The target is a bacterial glutathione peroxidase: MKYVFGLITALTMVVSPIFAEKGAVVTTPLNYKTKTLDGKEVDLTSYKGKVVLVVNVASACGYTSQYKGMQNIYEKFNKDGFVVLGVPSNEFGGQEPGTNDEIAKFCKTNYGVTFPVLEKQMVKGANASPLYKHLTSKETNPKSSGDVKWNFTKFLLGKNGEILGRFESGVDLDDASLVGAVEAALKK

The starting design is a 66-residue minibinder: QHHHSPEEEAYMIRILKSMIEYYKEYGLDSEEQKQQQLGVAMEKAREFDNEEIRQLAREMERLIRQ

A model of the two together, with the target as the first chain:
Amino acid sequence: MKYVFGLITALTMVVSPIFAEKGAVVTTPLNYKTKTLDGKEVDLTSYKGKVVLVVNVASACGYTSQYKGMQNIYEKFNKDGFVVLGVPSNEFGGQEPGTNDEIAKFCKTNYGVTFPVLEKQMVKGANASPLYKHLTSKETNPKSSGDVKWNFTKFLLGKNGEILGRFESGVDLDDASLVGAVEAALKK
Amino acid sequence: QHHHSPEEEAYMIRILKSMIEYYKEYGLDSEEQKQQQLGVAMEKAREFDNEEIRQLAREMERLIRQ
């Protein structure tokens, strides 16, 4: 019977990809200026030095209850230099048609959100924002590139703005792999 | 039991209309996505106790099951 045991030897292969990425690590997805939902300008480079979890969101998705998990993990780790960054998008099922003001009210009223949420933007395809073009491009994220597939896709950024990982929509914020990645990033 | 402001009801109506219009124009890629859309619509129909929201949820059901 075949065994698919993940051997610890996989660690040696990580070094090679890091070396191959040296020329591609010139930029971070945080080199982007935008606005919060309330219209305040934000330079995303202000998040350098923190571990950032970037999540595209919608008000009416089967995963929208993940807002509670996003708030919980934000509260748990914020004092250690962690932030959750919500990015509303209407590209998946038409589930975010609201204005920025309506989205802001939804987040606060239904989930008590206190982490930053950006203005609604495109997150896939040719019209994706610069943030999402960087997160999904094979050149800038060779390990986990590809268009966002649905609402509540997560990208983890390290303290230098480097992309550390990607978690698909079905991975909730209490998932051990996701929480462990956040903890590891905070220790660096 | 649930108490929603007129603004919250109007927002949910707009969301459900947007979901229906999206489905009519683009469809959805998978049966899982279709069932998630229907599940959302039915949940909101129960949560809001609003006749227009119930009618929109039934429309979504009809579209997905045809």

The site consists mostly of target loops: Ser59 to Gly62 with the adjoining helical Tyr63, the glycine-rich stretch from Asn90 to Gly98, and Lys149 with Trp150. A target helix adds Glu102 and Phe106. The binder meets this surface with its first two helices and their connecting loop. Below, residues numbered 59 and higher are the target's, and the rest are the binder's.

All structures and changes in binding come from computational prediction, not from measurement. Each candidate is made from, and compared with, the best design so far, called the template.

## Candidate 1

This candidate has glutamate in place of Tyr11, tyrosine in place of Ile15, and alanine in place of both Leu28 and Gln37. Tyr11 hydrogen-bonds to target Ser59 and Glu96 and lies against Gly98, Glu102 and Phe106. Ile15 touches Ala60 and Pro97, Leu28 touches Trp150, and Gln37 bonds to Gly93 and Gln95.

Predicted binding is greatly reduced, and no reliable pose emerges. Lost packing and a new negative charge near Glu102 may both contribute.

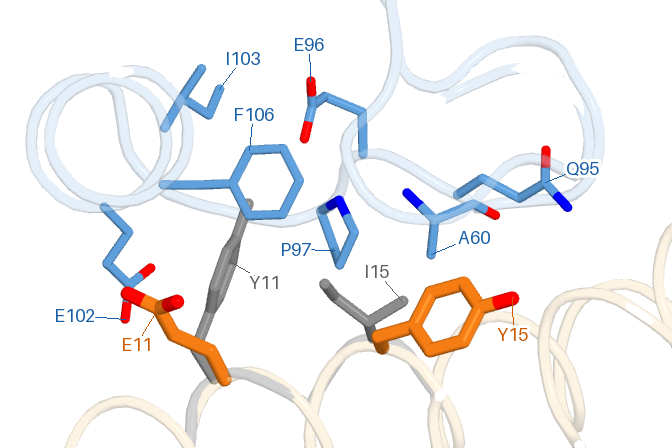
Glu11 and Tyr15 are overlaid on the template's pose near Ala60, Pro97, Glu102 and Phe106, with old side chains gray, new ones orange and target residues blue. In every panel, a dashed line is a polar contact in that particular model; the description keeps to bonds found in a majority of the models.

## Candidate 2

Phenylalanine in place of Tyr11 removes the hydroxyl from a residue that hydrogen-bonds to target Ser59 and Glu96.

The substitution is predicted to be helpful and enters the template. The hydrogen bonds disappear, but the ring still rests against Ser59, Gly98, Glu102 and Phe106. Nonpolar packing probably matters most here, and the hydroxyl's bonds may not repay the cost of shedding water.

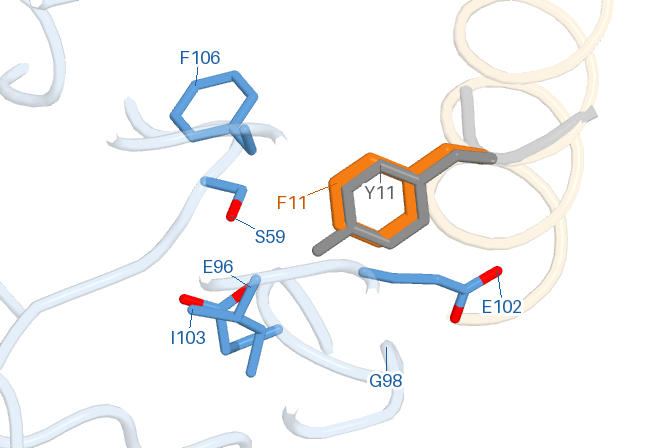
Phenylalanine in place of Tyr11 is shown with target Ser59, Glu96, Glu102 and Phe106.

## Candidate 3

Here the binder has aspartate in place of Phe11, valine in place of Arg14, leucine in place of Tyr22 and methionine in place of Leu28. Phe11 lies against target Phe106, Arg14 forms a salt bridge with Glu102, Tyr22 covers Gly93 and Gly94, and Leu28 meets Trp150.

The candidate underperforms badly in silico, with no dependable placement on the target. Removing a positive charge and adding a negative one beside Glu102 is a plausible cause, as is losing the aromatic rings.

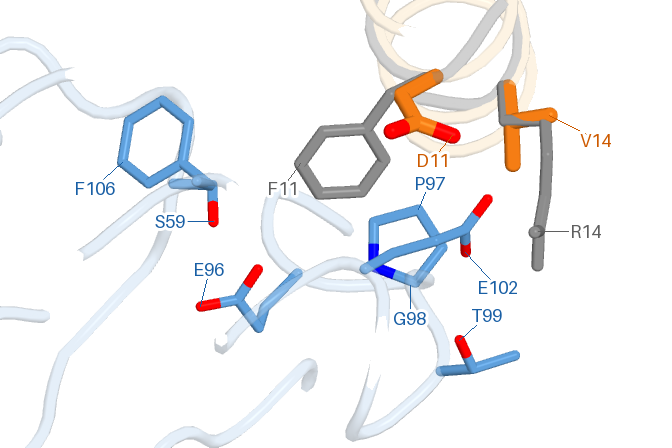
Asp11 and Val14 are overlaid on the template's pose near target Pro97, Glu102 and Phe106.

## Candidate 4

The second helix receives asparagine in place of Gln36 and tyrosine in place of Val40. In the template, Gln36 only grazes target Tyr63 and Trp150, while Val40 sits against Ala60 and Cys61.

Predicted binding is reduced. Asn36 brushes only Tyr63, and Tyr40 contacts Ala60 and Gly62. The shorter amide may lack reach, or the ring may crowd the target loop.

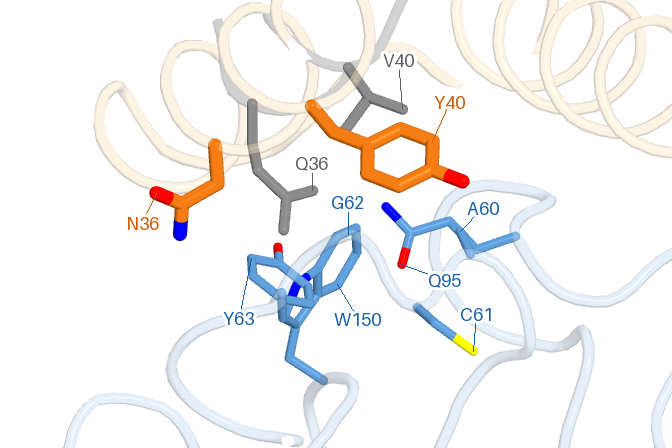
Asn36 and Tyr40 are shown with target Ala60 to Tyr63 and Trp150.

## Candidate 5

Arginine in place of Gln36 lengthens a side chain that makes only glancing contact with target Tyr63 and Trp150.

This is predicted to be harmful. Yet Arg36 rests against Tyr63 and hydrogen-bonds to it, and binder Arg14 gains contact with Pro97. The contacts do not explain the decline.

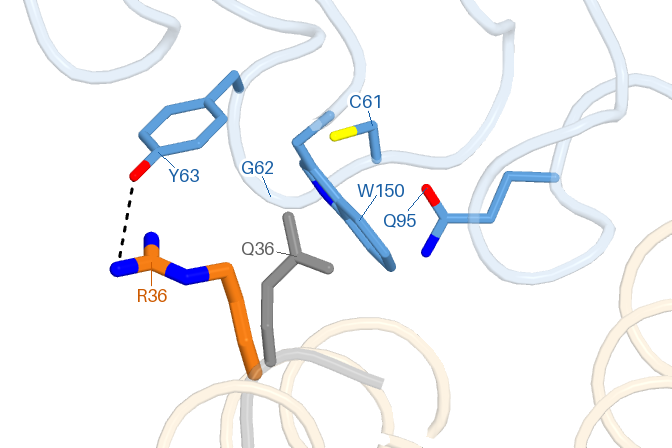
Arginine in place of Gln36 is shown with target Gly62, Tyr63 and Trp150.

## Candidate 6

This candidate carries histidine in place of Tyr22 and glycine in place of Val40. Tyr22 covers target Gly93 and Gly94 and bonds to the Glu91 backbone, while Val40 touches Ala60 and Cys61.

It outperforms the template in silico and replaces it. His22 preserves the tyrosine's contacts, and Gly40 just skims the target loop. Binder Phe11 loses Ser59, but Glu32 now hydrogen-bonds to Tyr63, and Gln36 forms a main-chain hydrogen bond with Gly62. Removing the valine side chain may let the helix settle closer, although neither substitution is tested alone.

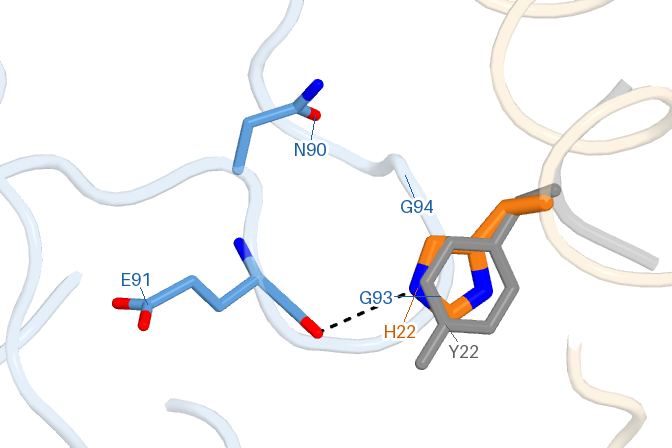
Histidine in place of Tyr22 is shown with target Glu91, Gly93 and Gly94.

## Candidate 7

Tyrosine goes in place of both Phe11 and Gly40. Phe11 lies against target Gly98, Glu102 and Phe106, and Gly40 lightly touches Ala60 to Gly62.

Predicted binding is sharply reduced. Tyr11 keeps the same neighbors and Tyr40 meets Ala60, but binder His22 and Gln36 lose their hydrogen bonds to the target backbone. The ring at 40 may prop the helix away, and tyrosine has already proved the less favored residue at 11.

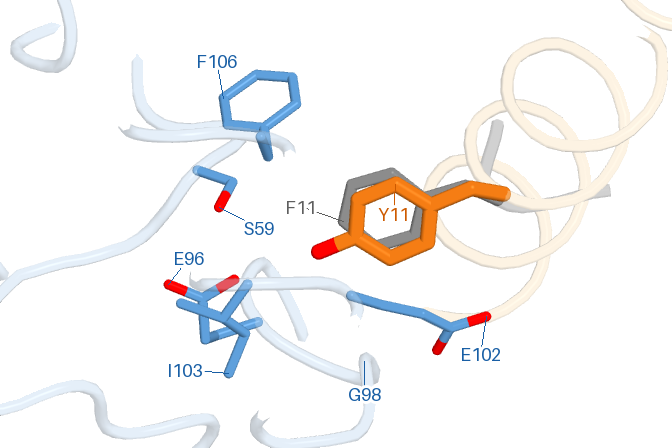
Tyrosine in place of Phe11 is shown with target Gly98, Glu102 and Phe106.

## Candidate 8

The substitutions are threonine in place of Met12, glutamate in place of Tyr26, valine in place of Gln37 and aspartate in place of Gly39. Met12 and Tyr26 make no lasting target contact. Gln37 bonds to Gly93 and Gln95, and Gly39 grazes Ala60 to Gly62.

Predicted binding is improved, and all four pass into the template. Val37 rests against Trp150, Asp39 brushes Gly62, and Thr12 and Glu26 remain outside the interface. Binder Ile15 gains Gln95, while Lys44 reaches Ala60 and the Ser59 backbone, though a few other contacts lapse. Nonpolar contact with the tryptophan may help, but no single substitution can be credited.

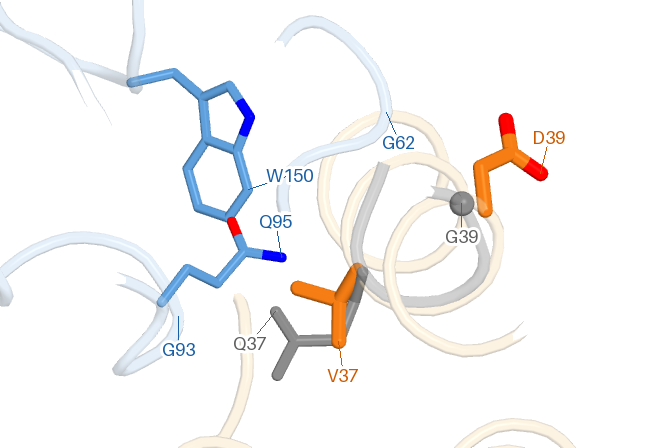
Val37 and Asp39 are shown with target Gly62, Gly93, Gln95 and Trp150.

## Candidate 9

Valine in place of Gln36 alters a residue that now nestles against target Gly62, Tyr63 and Trp150 and hydrogen-bonds to the backbone of the first two.

The substitution is predicted to be very harmful. The main-chain bond to Gly62 survives, but the bond to Tyr63 goes, as do those from binder Glu32 to Tyr63 and Gln33 to Lys149. Glutamine's particular length and amide group seem to support this polar network.

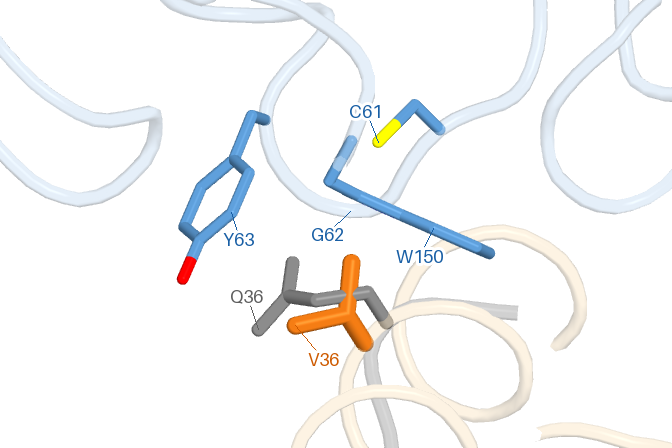
Valine in place of Gln36 is shown with target Gly62, Tyr63 and Trp150.

## Candidate 10

This candidate has phenylalanine in place of Met19, which touches target Gln95, and asparagine in place of Val37, which touches Trp150.

It falls far short of the template in silico, and its pose is uncertain. A rigid ring may not fit where flexible methionine does, or the polar amide may be a poor partner for the tryptophan.

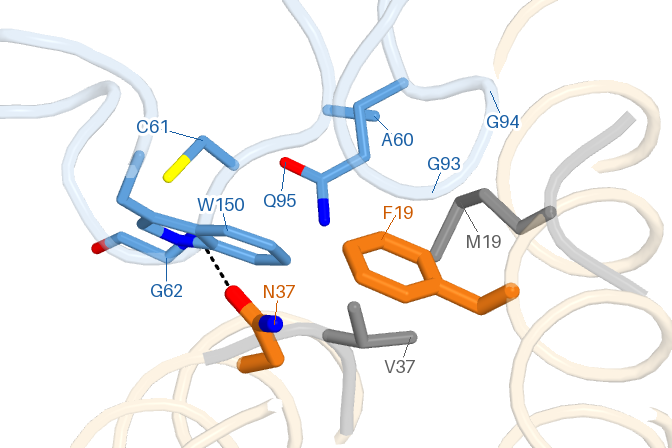
Phe19 and Asn37 are shown with target Gly93, Gln95 and Trp150.

## Candidate 11

Asparagine in place of Gln36 accompanies threonine in place of Gly40. Gln36 engages target Gly62, Tyr63 and Trp150, while Gly40 skims Ala60 to Gly62.

The pair is predicted to be harmful. Both new residues hydrogen-bond to the Gly62 backbone, but position 36 loses Tyr63, binder Ile15 loses Gln95, and Lys44 leaves Ser59 and Ala60. The local bonds apparently come at the expense of the wider fit.

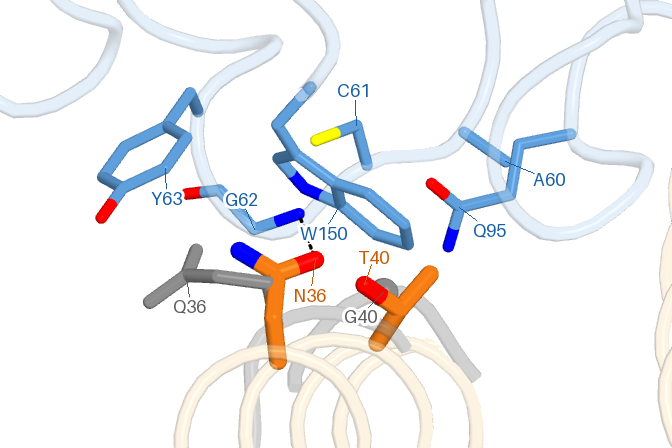
Asn36 and Thr40 are shown with target Ala60 to Tyr63 and Trp150.

## Candidate 12

The binder takes phenylalanine in place of Val37, valine in place of Gly40, leucine in place of Lys44 and glutamate in place of Arg58. Val37 touches target Trp150, Gly40 grazes Ala60 to Gly62, and Lys44 holds Ser59 and Ala60. Arg58 has no stable target partner.

Predicted binding is much reduced, and the binder shifts. Phe37 spans Gly93, Gln95 and Trp150, Val40 meets Thr64, and Leu44 meets Tyr63. New contacts form with Phe106 and Asn110, while those of binder Ile15, His22 and Glu32 are partly or wholly lost. Added bulk at 37 and 40 may force the move.

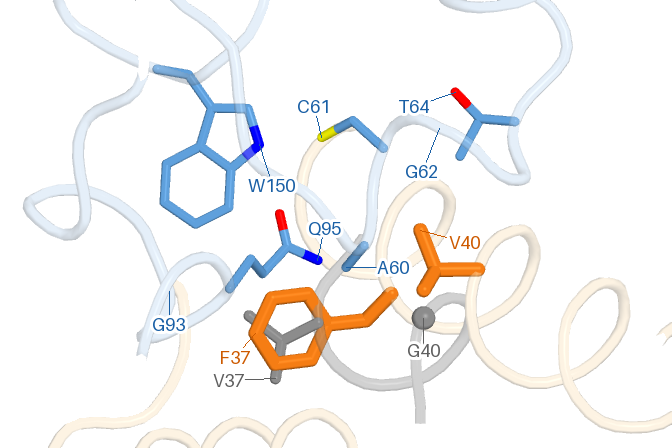
Phe37 and Val40 are shown with target Ala60, Thr64, Gln95 and Trp150.

## Candidate 13

Arginine in place of Glu32 reverses the charge of a residue that hydrogen-bonds to target Tyr63.

The candidate strongly underperforms in silico. Arg32 scarcely reaches Tyr63, and binder Gln33 loses its bond to the Lys149 backbone. A carboxylate can accept a hydrogen bond from a tyrosine hydroxyl, whereas arginine's side chain is a donor, which probably accounts for the loss.

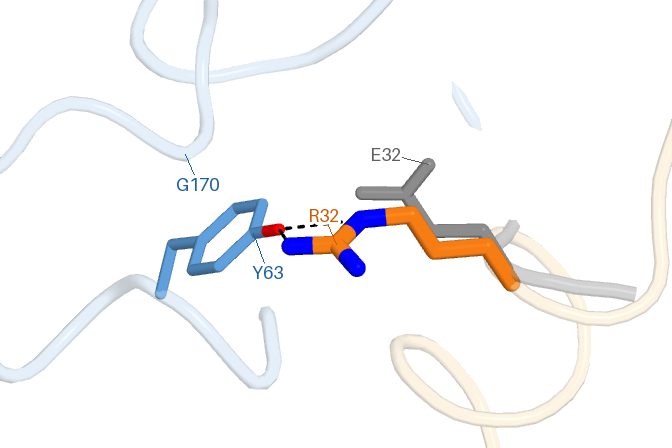
Arginine in place of Glu32 is shown with target Tyr63 and Gly170.

## Candidate 14

Here tyrosine stands in place of Ile15, which touches target Gln95 and Pro97, and leucine in place of Val37, which touches Trp150.

Together they are predicted to be very harmful. Tyr15 spreads over Ser59, Ala60 and Glu96 to Gly98, bonding to Glu96, while Leu37 trades Trp150 for Gly93 and Gln95. Binder Phe11 loses Gly98, and Lys44 loses its Ser59 bond. The larger side chains seem to displace useful contacts.

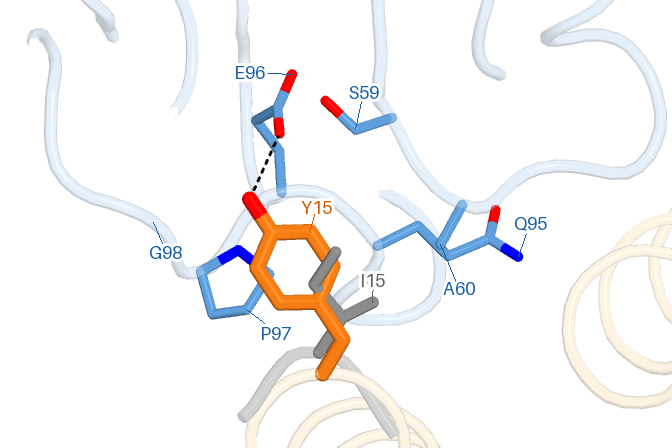
Tyrosine in place of Ile15 is shown with target Ser59, Ala60 and Gln95 to Gly98.

## Candidate 15

This candidate has tyrosine in place of Arg14, phenylalanine in place of Leu28, and arginine in place of both Ser18 and Lys44. Arg14 pairs with target Glu102, Leu28 touches Trp150, and Ser18 and Lys44 bond to the backbones of Gly94 and Ser59, respectively.

Predicted binding is severely reduced, with no trustworthy pose. The salt bridge can no longer form, and arginine may be too large for serine's place beside Pro97, but the causes cannot be separated.

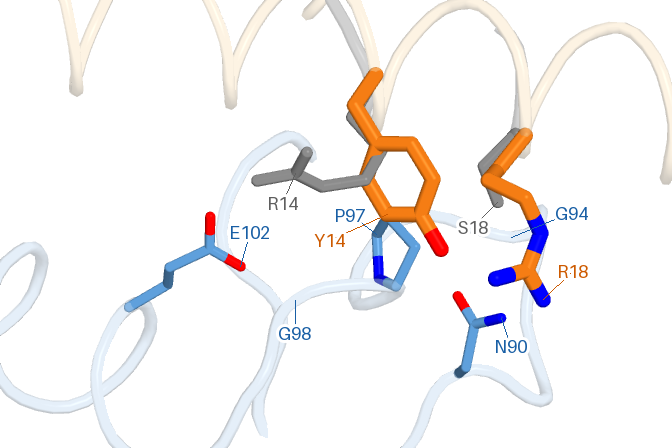
Tyr14 and Arg18 are overlaid on the template's pose near target Gly94, Pro97 and Glu102.

## Candidate 16

Tyrosine in place of His22 is combined with isoleucine in place of Gly40. His22 covers target Gly93 and Gly94, and Gly40 lightly touches Ala60 to Gly62.

The result underperforms by a wide margin in silico. Tyr22 adds a bond to the Glu91 backbone, and Ile40 presses against Ala60 to Gly62. However, binder Ile15 loses Gln95, and Glu32 and Gln33 lose their hydrogen bonds. Bulk at 40 is again a suspect, though tyrosine may share the blame.

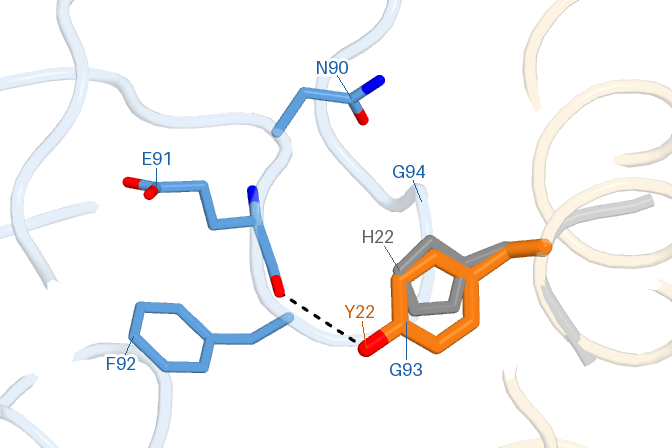
Tyrosine in place of His22 is shown with target Glu91, Gly93 and Gly94.

## Candidate 17

The first helix receives leucine in place of Phe11 and threonine in place of Met19. Phe11 lies against target Ser59, Gly98, Glu102 and Phe106, and Met19 against Gln95.

Predicted binding is greatly reduced. Leu11 retains only Glu102, and Thr19 merely brushes Gly93 to Gln95. Both side chains are probably too small to cover the surfaces their predecessors did.

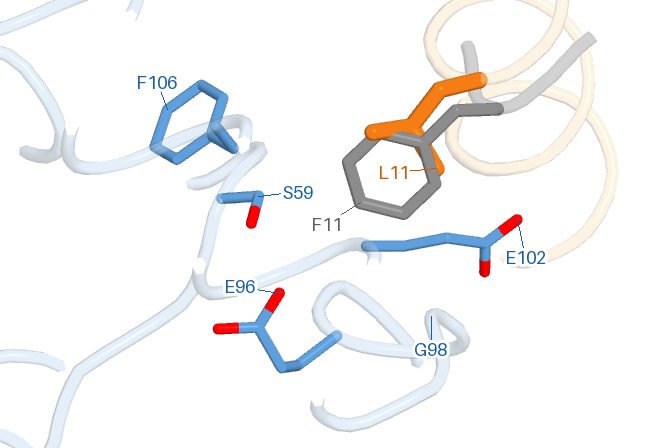
Leucine in place of Phe11 is shown with target Ser59, Gly98, Glu102 and Phe106.

## Candidate 18

Arginine in place of Lys44 conserves the charge of a residue that bonds to the target's Ser59 backbone and rests on Ala60.

The substitution is predicted to be harmful. Arg44 loses the hydrogen bond and only grazes both residues, suggesting that its broad guanidinium group fits less well than lysine's compact amine.

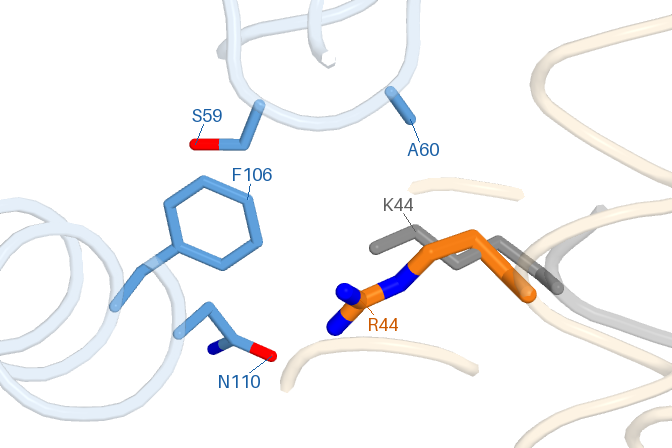
Arginine in place of Lys44 is shown with target Ser59, Ala60 and Phe106.

## The resulting design

Candidate 8 is the best design overall: QHHHSPEEEAFTIRILKSMIEHYKEEGLDSEEQKQQVLDGAMEKAREFDNEEIRQLAREMERLIRQ

It carries Phe11, Thr12, His22, Glu26, Val37, Asp39 and Gly40 as substitutions. It far outperforms the starting design in silico, and its interface is predicted with confidence.

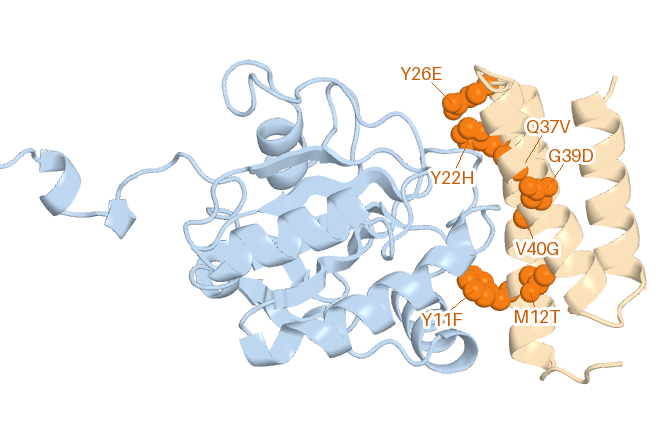
The final complex is shown with the target pale blue, the binder pale orange and side chains that differ from the start as orange spheres.

On the binder's first helix, the predictions favor phenylalanine at 11 against target Phe106, with Arg14 pairing with Glu102. Ile15, Ser18, Met19 and His22 follow the Gly93 to Pro97 loop, offering nonpolar packing, a small hydrogen-bonding group and a compact ring. Preferences at these five latter positions rest only on combined substitutions.

Along the binder's connecting loop and second helix, the predictions favor modest aliphatic side chains, Leu28 and Val37, against target Trp150, and glycine at 40 opposite Ala60 to Gly62, also on combined evidence. Polar residues hold the helix in position: Glu32 bonds to Tyr63, Gln33 to the Lys149 backbone, Gln36 to the Gly62 and Tyr63 backbone, and Lys44 to the Ser59 backbone. Single substitutions support the choices at 32, 36 and 44.

The changes to avoid, according to the predictions, are a hydroxyl or negative charge at 11, arginine at 32, 36 or 44, valine at 36, and probably added bulk at 15, 37 or 40. This target appears to favor a close fit against its loop backbones over extra contacts made by larger side chains.